# Side-chain swaps in a minibinder against an actinomycete O-methyltransferase

The target is an O-methyltransferase from Actinomycetes.

Target sequence: MEERHSVSLPDTIRTFTKEIWDHVLASDISISELSSSVPQLTYLMELVHTAEVRTVLEIGFNVGFSSHAFLSASDDVQVVSFDLPENKAAWIGKEFIDQRFPGRHQLIMEDSRTALPKFIAEHGESLFDLAFVDGGHEYEAVKSDIDYCRVLCRPGSLIVVDDLTPWVPWGTGPTRAWTEVLETGDIKQEQIYRDGILADRIEGPADRVWAQGRVR

Starting binder: GFKIKFTKKQRKFLHKIVKKLDLDDFVEFVEKLDKALIKIMVETLGESKEITDKKFKKYLAEILKEMIEELKDEDPELAEFLEEKKEELEK

Backbone model:
């Protein structure tokens, strides 16, 4: 019997990404997005693991790539995700996530601008160790998501904001919202990533830019 | 994210390709497809809906051409399969 080598973190990410693609492509549901980034997913899984995150708030579930990365980081991780009711493909991804990680994921299919204040009213504040903001791209939507995520996260908790690419139409809203929040001092920016590489600032060319911050 | 929808016919075609790819080739394919989807989103000013068959055929054929050239010596059976799919696409 041949000895097996340890599976690396990027190989783990690549494997479940293909598994999700195969699962979703086999379905009859219309798919609005299948895009994923191995560098970003690797970053997310490593962050959750090294920071010993146990509770994750996710705005934007899509078909579950980032949820899978969070849940793979440790058996202790719990994820609560929000997505729009119109994204029917989310239920196909949810099926896969629940089969692999039973009891560790909750999906709330409602507009985050309505659902997050209801969640706060029902469950309280300061509940999460990390928030991942990857929902709508309009300035007002992203600003609302960041503001509610800050309330739902404990002081000193992580917040990661995606889509910081102001040179494309869908990046102007997130970048403006993030910049404004940083100006308030409520969140301290720690790191910026350009296509998975640590960067000093938000600048192109780049396909994907996200930032890591801390709630004060 | 973007909101680009594939038709059922386009998804079935993509599935045929994805099923044949090992992990390294799969990641390359998805990265190339992601770049193509970004270009489509810019062309529609971020209001992308269903991708047209014309754009689907154009961008996917370019992706397959590039991968065929890379695979000719390394995995000639896969390169031949992709050539067949590229020909189906261009009909």
């Amino acid at each position: 019997m041949e000895e097996r080598h340890s599976v690396s973190l990027p190989d783990t990410i690549r494997t479940f990404t293909k598994e999700i693609w195969d699962h979703v492509l086999a379905s009859d549901i219309s798919i609005s997005e299948l895009s994923s980034s191995v560098p970003q997913l690797t970053y997310l899984m490593e962050l959750v693991h090294t920071a010993e995150v146990r509770t994750v708030l996710e705005i934007g579930f899509n078909v579950g790539f980032s949820s899978h990365a969070f849940l793979s980081a440790s058996d202790d991780v719990q994820v609560v995700s929000f997505d729009l009711p119109e994204n029917k493909a989310a239920w196909i991804g949810k099926e896969f996530i629940d089969q692999r990680f039973p009891g560790r994921h909750q999906l709330i299919m409602e507009d985050s601008r309505t659902a997050l204040p209801k969640f706060i009213a029902e469950h309280g504040e300061s509940l999460f160790d990390l928030a991942f903001v990857d929902g709508g791209h309009e300035y007002e939507a992203v600003k609302s998501d960041i503001d509610y995520c800050r309330v739902l996260c404990r002081p000193g908790s992580l917040i990661v904001v995606d889509d910081l690419t102001p040179w494309v139409p869908w990046g102007t809203g997130p970048t403006r919202a993030w910049t404004e929040v940083l100006e308030t001092g409520d969140i301290k920016q720690e790191q910026i990533y350009r296509d998975g590489i640590l960067a000093d600032r938000i600048e192109g060319p780049a396909d994907r830019v996200w930032a890591q911050g801390r709630v004060r | 994210g973007f909101k680009i929808k594939f038709t059922k016919k386009q998804r079935k075609f993509l599935h045929k390709i994805v099923k044949k790819l090992d992990l390294d080739d799969f990641v390359e394919f998805v990265e190339k497809l992601d770049k193509a989807l970004i270009k489509i989103m810019v062309e529609t000013l971020g209001e992308s809906k269903e991708i047209t068959d014309k754009k689907f055929k154009k961008y996917l054929a370019e992706i397959l051409k590039e991968m065929i050239e890379e695979l000719k010596d390394e995995d000639p059976e896969l390169a031949e399969f992709l050539e067949e799919k590229k020909e189906e696409l261009e009909k």

None of these binders has been made or tested, and all structures and binding effects are predictions.

## 1. F26W

Binder F26, in helix 2, rests against target T17, K18 and W21. Swapping it for tryptophan is predicted to be very harmful, so the starting binder remains the working design. The larger ring also reaches target R14, but binder V18 loses its backbone hydrogen bond to target K18. The extra bulk probably disturbs a close fit.

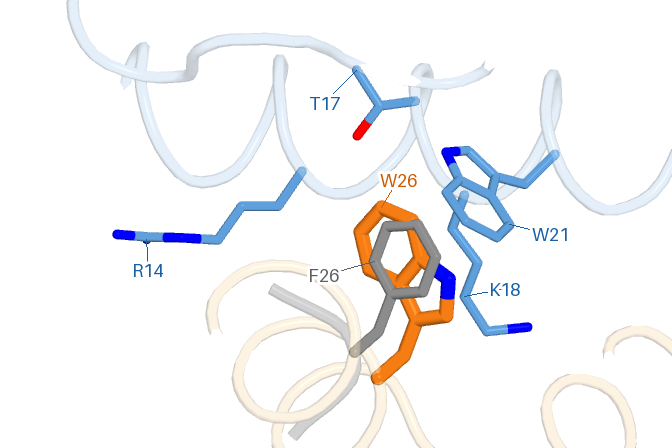
F26W beside target R14, T17, K18 and W21, with the old side chain gray, the new one orange and the target's residues blue. Throughout, dashed lines are the polar contacts of just the one model drawn; the text follows the consensus of the predictions, so the two can differ.

## 2. M41G

Binder M41, further along helix 2, leans on target W170. The swap to glycine is predicted to be helpful and enters the working design. G41 only grazes W170, while binder F6 gains contact with target L34 and binder V18 leaves target W21. Removing the side chain may let the binder settle differently.

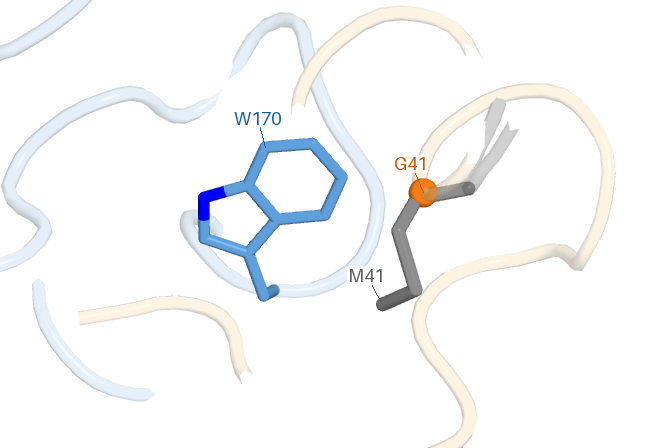
M41G beside target W170.

## 3. K3R

In the binder's N-terminal loop, K3 touches target E33 and forms a salt bridge with target D83. Arginine is predicted to be harmless but no better, and is not kept. It retains that bridge, adds one to E33 and reaches target N87. Binder F6 loses target L34, which may offset the gains.

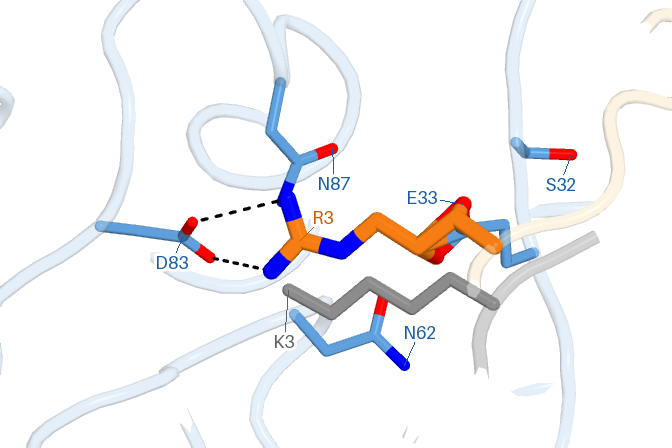
K3R among target S32, E33, N62, D83 and N87.

## 4. F2H and H15M

Binder F2 lies against target W170, and H15, in binder helix 1, against target L25 and A26. Together the swaps are predicted to be harmful and are dropped. Both new side chains keep these partners, but binder G1 loses a backbone hydrogen bond to target D134. Neither swap can be blamed individually.

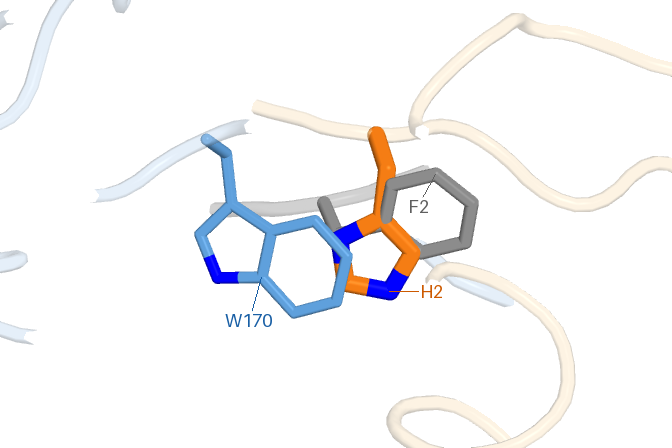
F2H beside target W170, with the old binder laid onto the new pose.

## 5. F26Y

This variant adds a hydroxyl to binder F26, the ring against target T17, K18 and W21. The predicted effect is harmful, and phenylalanine stays. Tyrosine hydrogen-bonds to T17 and to the backbone of T17 and K18, evidently without net benefit. Like tryptophan, it may be too large or too polar for this spot.

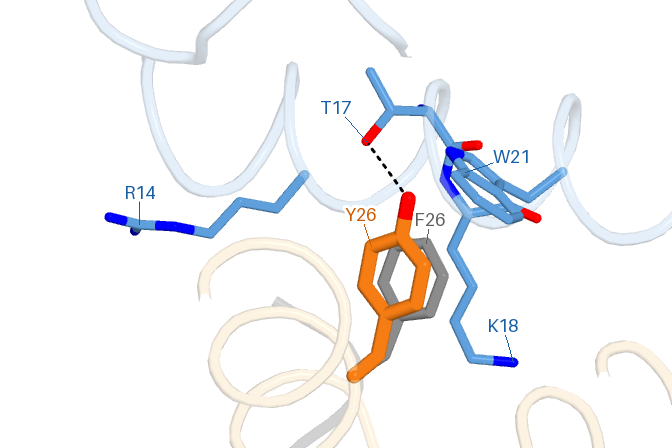
F26Y beside target R14, T17, K18 and W21.

## 6. F2Y and L23F

Binder F2 contacts target W170, while L23, in binder helix 2, contacts target R14 and K18. This pair is predicted to be severely harmful and is discarded. Y2 stays on W170, but F23 loses K18 and binder K3 leaves target E33. A rigid ring may fit poorly at position 23, though either swap could be responsible.

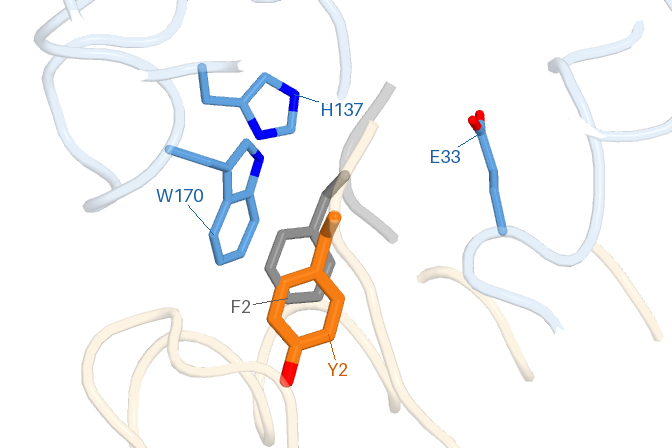
F2Y near target E33, H137 and W170.

## 7. K8H and I38F

K8, in binder helix 1, only brushes target D28 in the working design. I38, in helix 2, sits against target W170 and D207. The variant is predicted to be harmless, with no gain to carry forward. H8 remains marginal. F38 additionally reaches target V168, but binder V42 loses W170 and binder G1 its bond to target D134, so gains and losses may cancel.

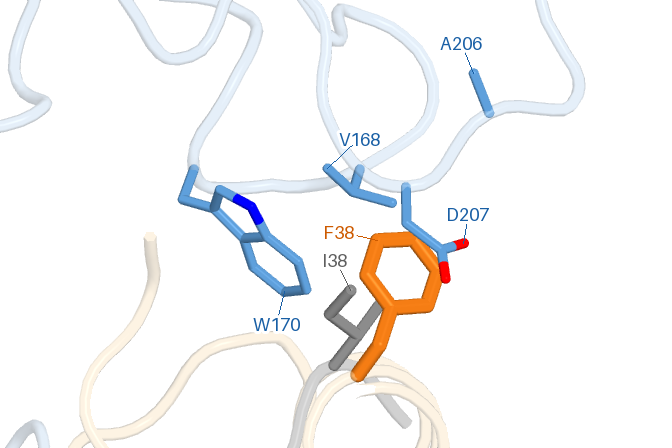
I38F beside target V168, W170, A206 and D207.

## 8. K3N and D34G

Binder K3 touches target E33 and pairs with target D83. D34, in binder helix 2, hydrogen-bonds to target S35 and forms a salt bridge with target R208. Swapping both is predicted to be harmful, so both stay. N3 merely skims target E33 and H137, and G34 has no lasting contact. The lost charge pairing is a likely cause, but each swap's share is unknown.

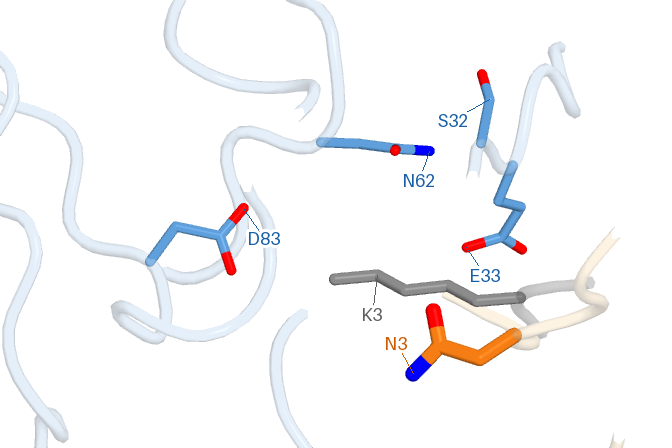
K3N near target S32, E33, N62 and D83.

## 9. F6M

F6, in the binder's N-terminal loop, rests on target L34. Methionine is predicted to be a harmless substitute and is not adopted. It gives up L34 and only grazes target S30 and I31, suggesting that the ring's contact contributes little here.

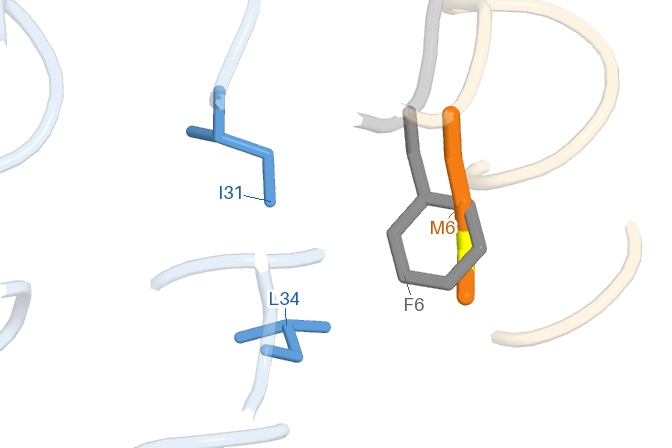
F6M near target I31 and L34.

## 10. K5S

Next door, binder K5 lies against target S32. Shortening it to serine is predicted to be neutral, leaving the working design unchanged. Serine still touches S32, and binder K8 gains a salt bridge with target D28. The S32 contact apparently needs neither lysine's length nor its charge.

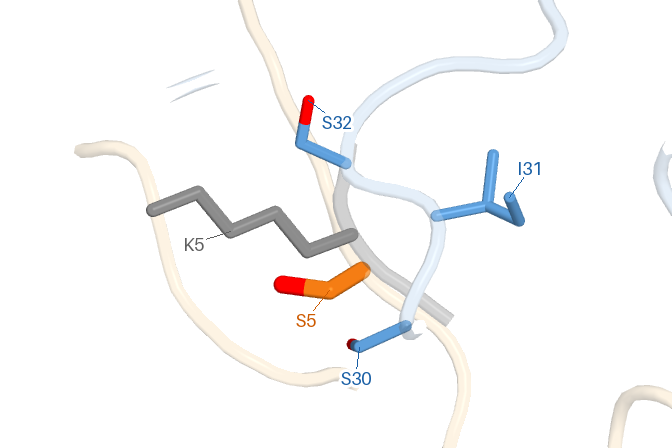
K5S beside target S30, I31 and S32.

## 11. F2P

Here binder F2, against target W170, becomes proline. This swap is predicted to be helpful and joins M41G in the working design. P2 keeps the W170 contact. Binder K3 now meets target H137, binder F6 makes a backbone hydrogen bond with target S32, and binder K8 pairs with target D28, although the binder's G1 loses target D134 and its R11 loses target I31. Proline restricts the backbone and may hold the loop in a shape that suits the target.

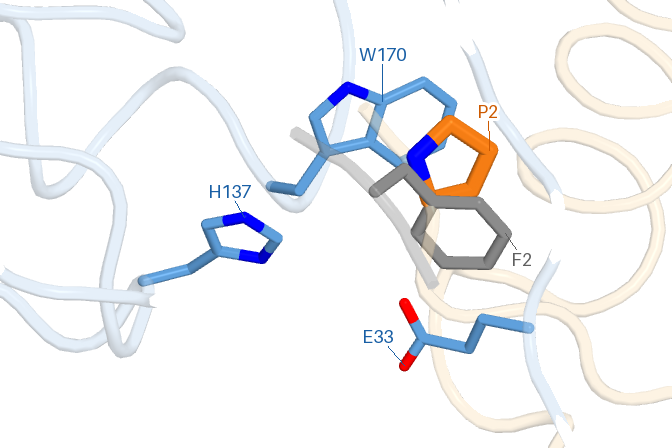
F2P near target E33, H137 and W170.

## 12. D34L and E50D

Binder D34 bonds to target S35 and R208, and E50, in a later binder loop, touches target I31. The prediction for this pair is very harmful, and it is rejected. Binder L34 only skims target S35 and S36, and the shorter D50 has no stable contact. Binder D24 also loses its salt bridge to target R14. Leucine cannot replace aspartate's polar bonds, a plausible cause, though E50D may contribute.

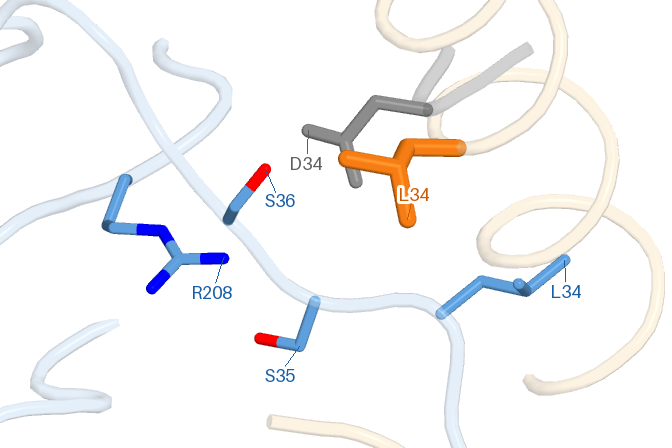
D34L near target L34, S35, S36 and R208.

## 13. K5N and H15M

Binder K5 now spans target I31, S32 and E33, while binder H15 meets target L25 and A26. The two swaps are predicted to be harmful together and are set aside. N5 hydrogen-bonds to the S32 backbone but loses E33, and binder R11 loses its bond to S32. M15 keeps its partners. Both variants containing H15M fare worse, which casts suspicion on it without isolating it.

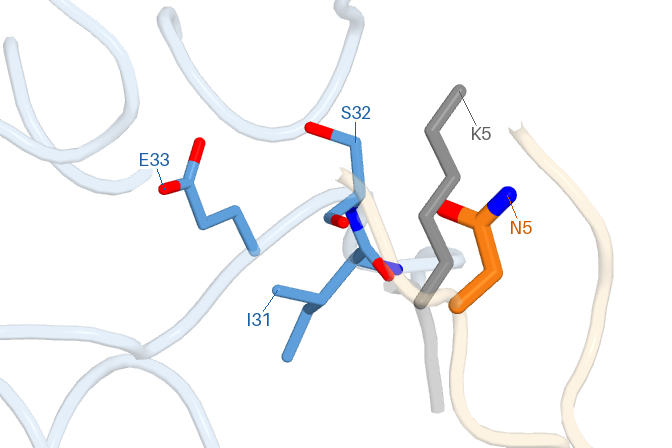
K5N beside target I31, S32 and E33.

## 14. R11K

R11, in binder helix 1, contacts target L25 and I29 and hydrogen-bonds to target S32 and the backbone of I29 and S30. Lysine is predicted to be harmful despite its matching charge, so arginine stays. K11 keeps the I29 bond but trades S30 and S32 for target S27, and binder F6 shifts its backbone bond from target S32 to I31. Arginine's broad, branched tip probably holds this target loop in a better arrangement.

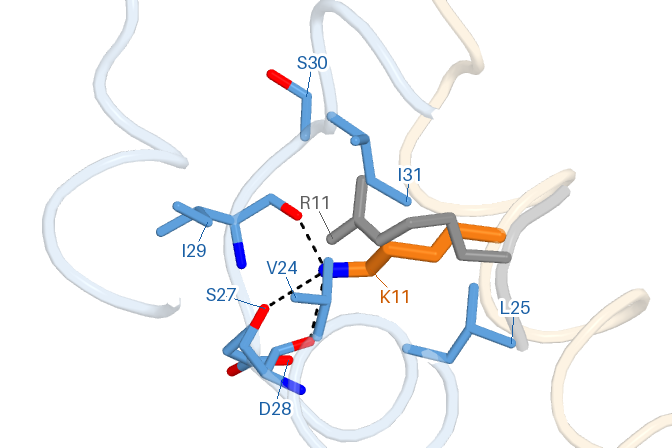
R11K beside target L25, S27, I29, S30 and I31.

## 15. G1L

The backbone of binder G1 hydrogen-bonds to target H137 and D163. A leucine here is predicted to be harmful and is not retained. It reaches target R208 and keeps D163 but loses H137. Binder K3 also leaves H137, and binder F6 loses target S32 and L34. The added side chain seems to push the loop out of place.

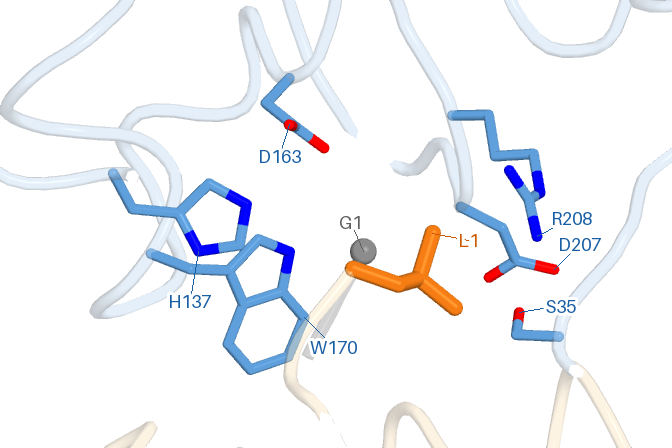
G1L near target H137, D163, W170 and R208.

## 16. K3R and I4L

Binder K3 now rests on target E33 and H137, while binder I4 just brushes target S32 and E33. This combination is predicted to be helpful, and both swaps enter the working design. R3 keeps both partners, forms a salt bridge with E33 and hydrogen-bonds to the backbone of target D134 and G135. L4 remains peripheral. Arginine's bonds are a tempting explanation, but K3R alone was neutral before F2P, so the gain may depend on P2, L4 or both.

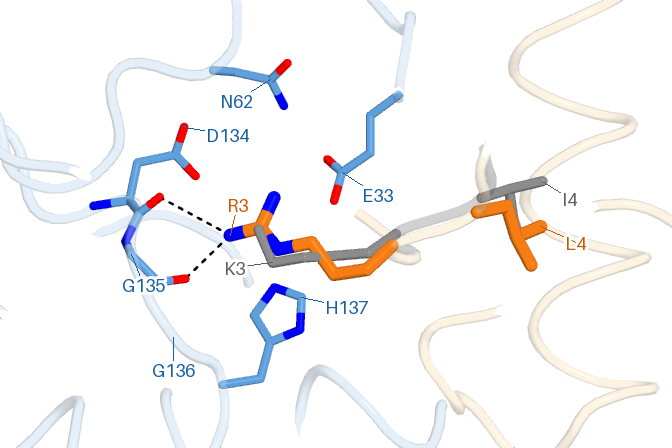
K3R and I4L near target E33, D134, G135 and H137.

## 17. L23K and D24E

Binder L23 lies across target R14, T15 and K18, and binder D24 forms a salt bridge with R14. The predicted result is harmful, and neither swap is kept. K23 pairs with target D11 and hydrogen-bonds to T15 but loses K18. E24 loses the R14 bridge and sits near the like-charged D11. That repulsion and the lost contacts may outweigh the new bonds.

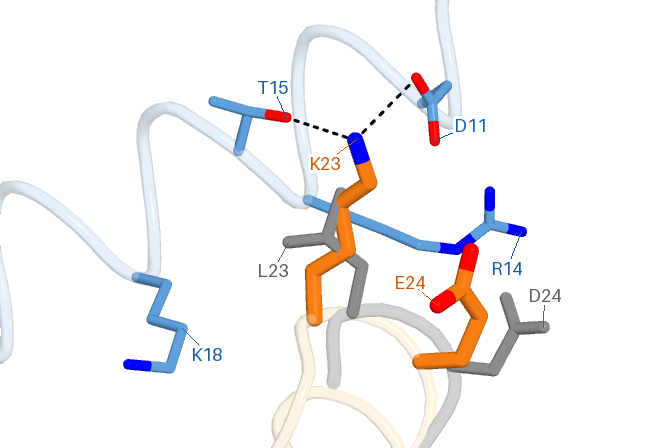
L23K and D24E beside target D11, R14, T15 and K18.

## The final design and what the target favors

The best design is variant 16, carrying F2P, K3R, I4L and M41G. It is predicted to bind far better than the starting binder, with a confidently modelled interface.

Final binder: GPRLKFTKKQRKFLHKIVKKLDLDDFVEFVEKLDKALIKIGVETLGESKEITDKKFKKYLAEILKEMIEELKDEDPELAEFLEEKKEELEK

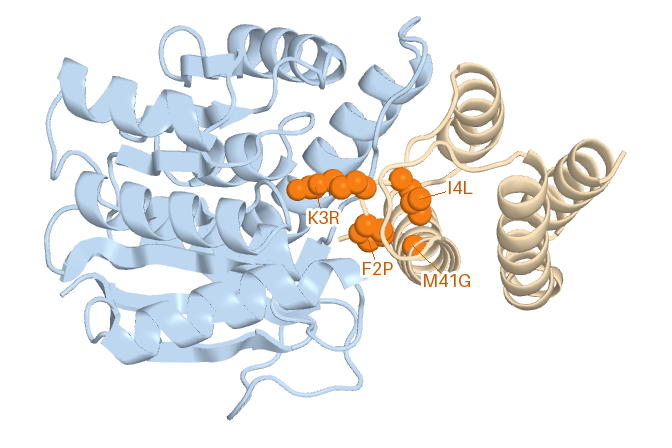
The final complex, with the target pale blue, the binder pale orange and the side chains that differ from the start as orange spheres.

Along the target helix spanning R14 to A26, the predictions favor close-fitting hydrophobic side chains. Binder F26, V30 and L33 cover target W21, with binder L23 and V27 nearby. Position 26 prefers phenylalanine to either tyrosine or tryptophan.

In the binder's N-terminal loop, they favor glycine at 1, proline at 2, and arginine at 3 together with leucine at 4. In helix 1, binder R11 suits the target's I29 loop better than lysine does. Around target W170, binder P2, I38 and V42 provide hydrophobic contact, while position 41 does better as glycine than as methionine.

The predictions also support keeping binder D24 opposite target R14, D34 opposite target R208, and L23 and H15 as they are, although these were changed only in pairs. Binder positions 5 and 6 each tolerated a single swap. The changes to avoid are added bulk at positions 1 and 26, lost salt bridges on helix 2, and an acidic side chain close to target D11.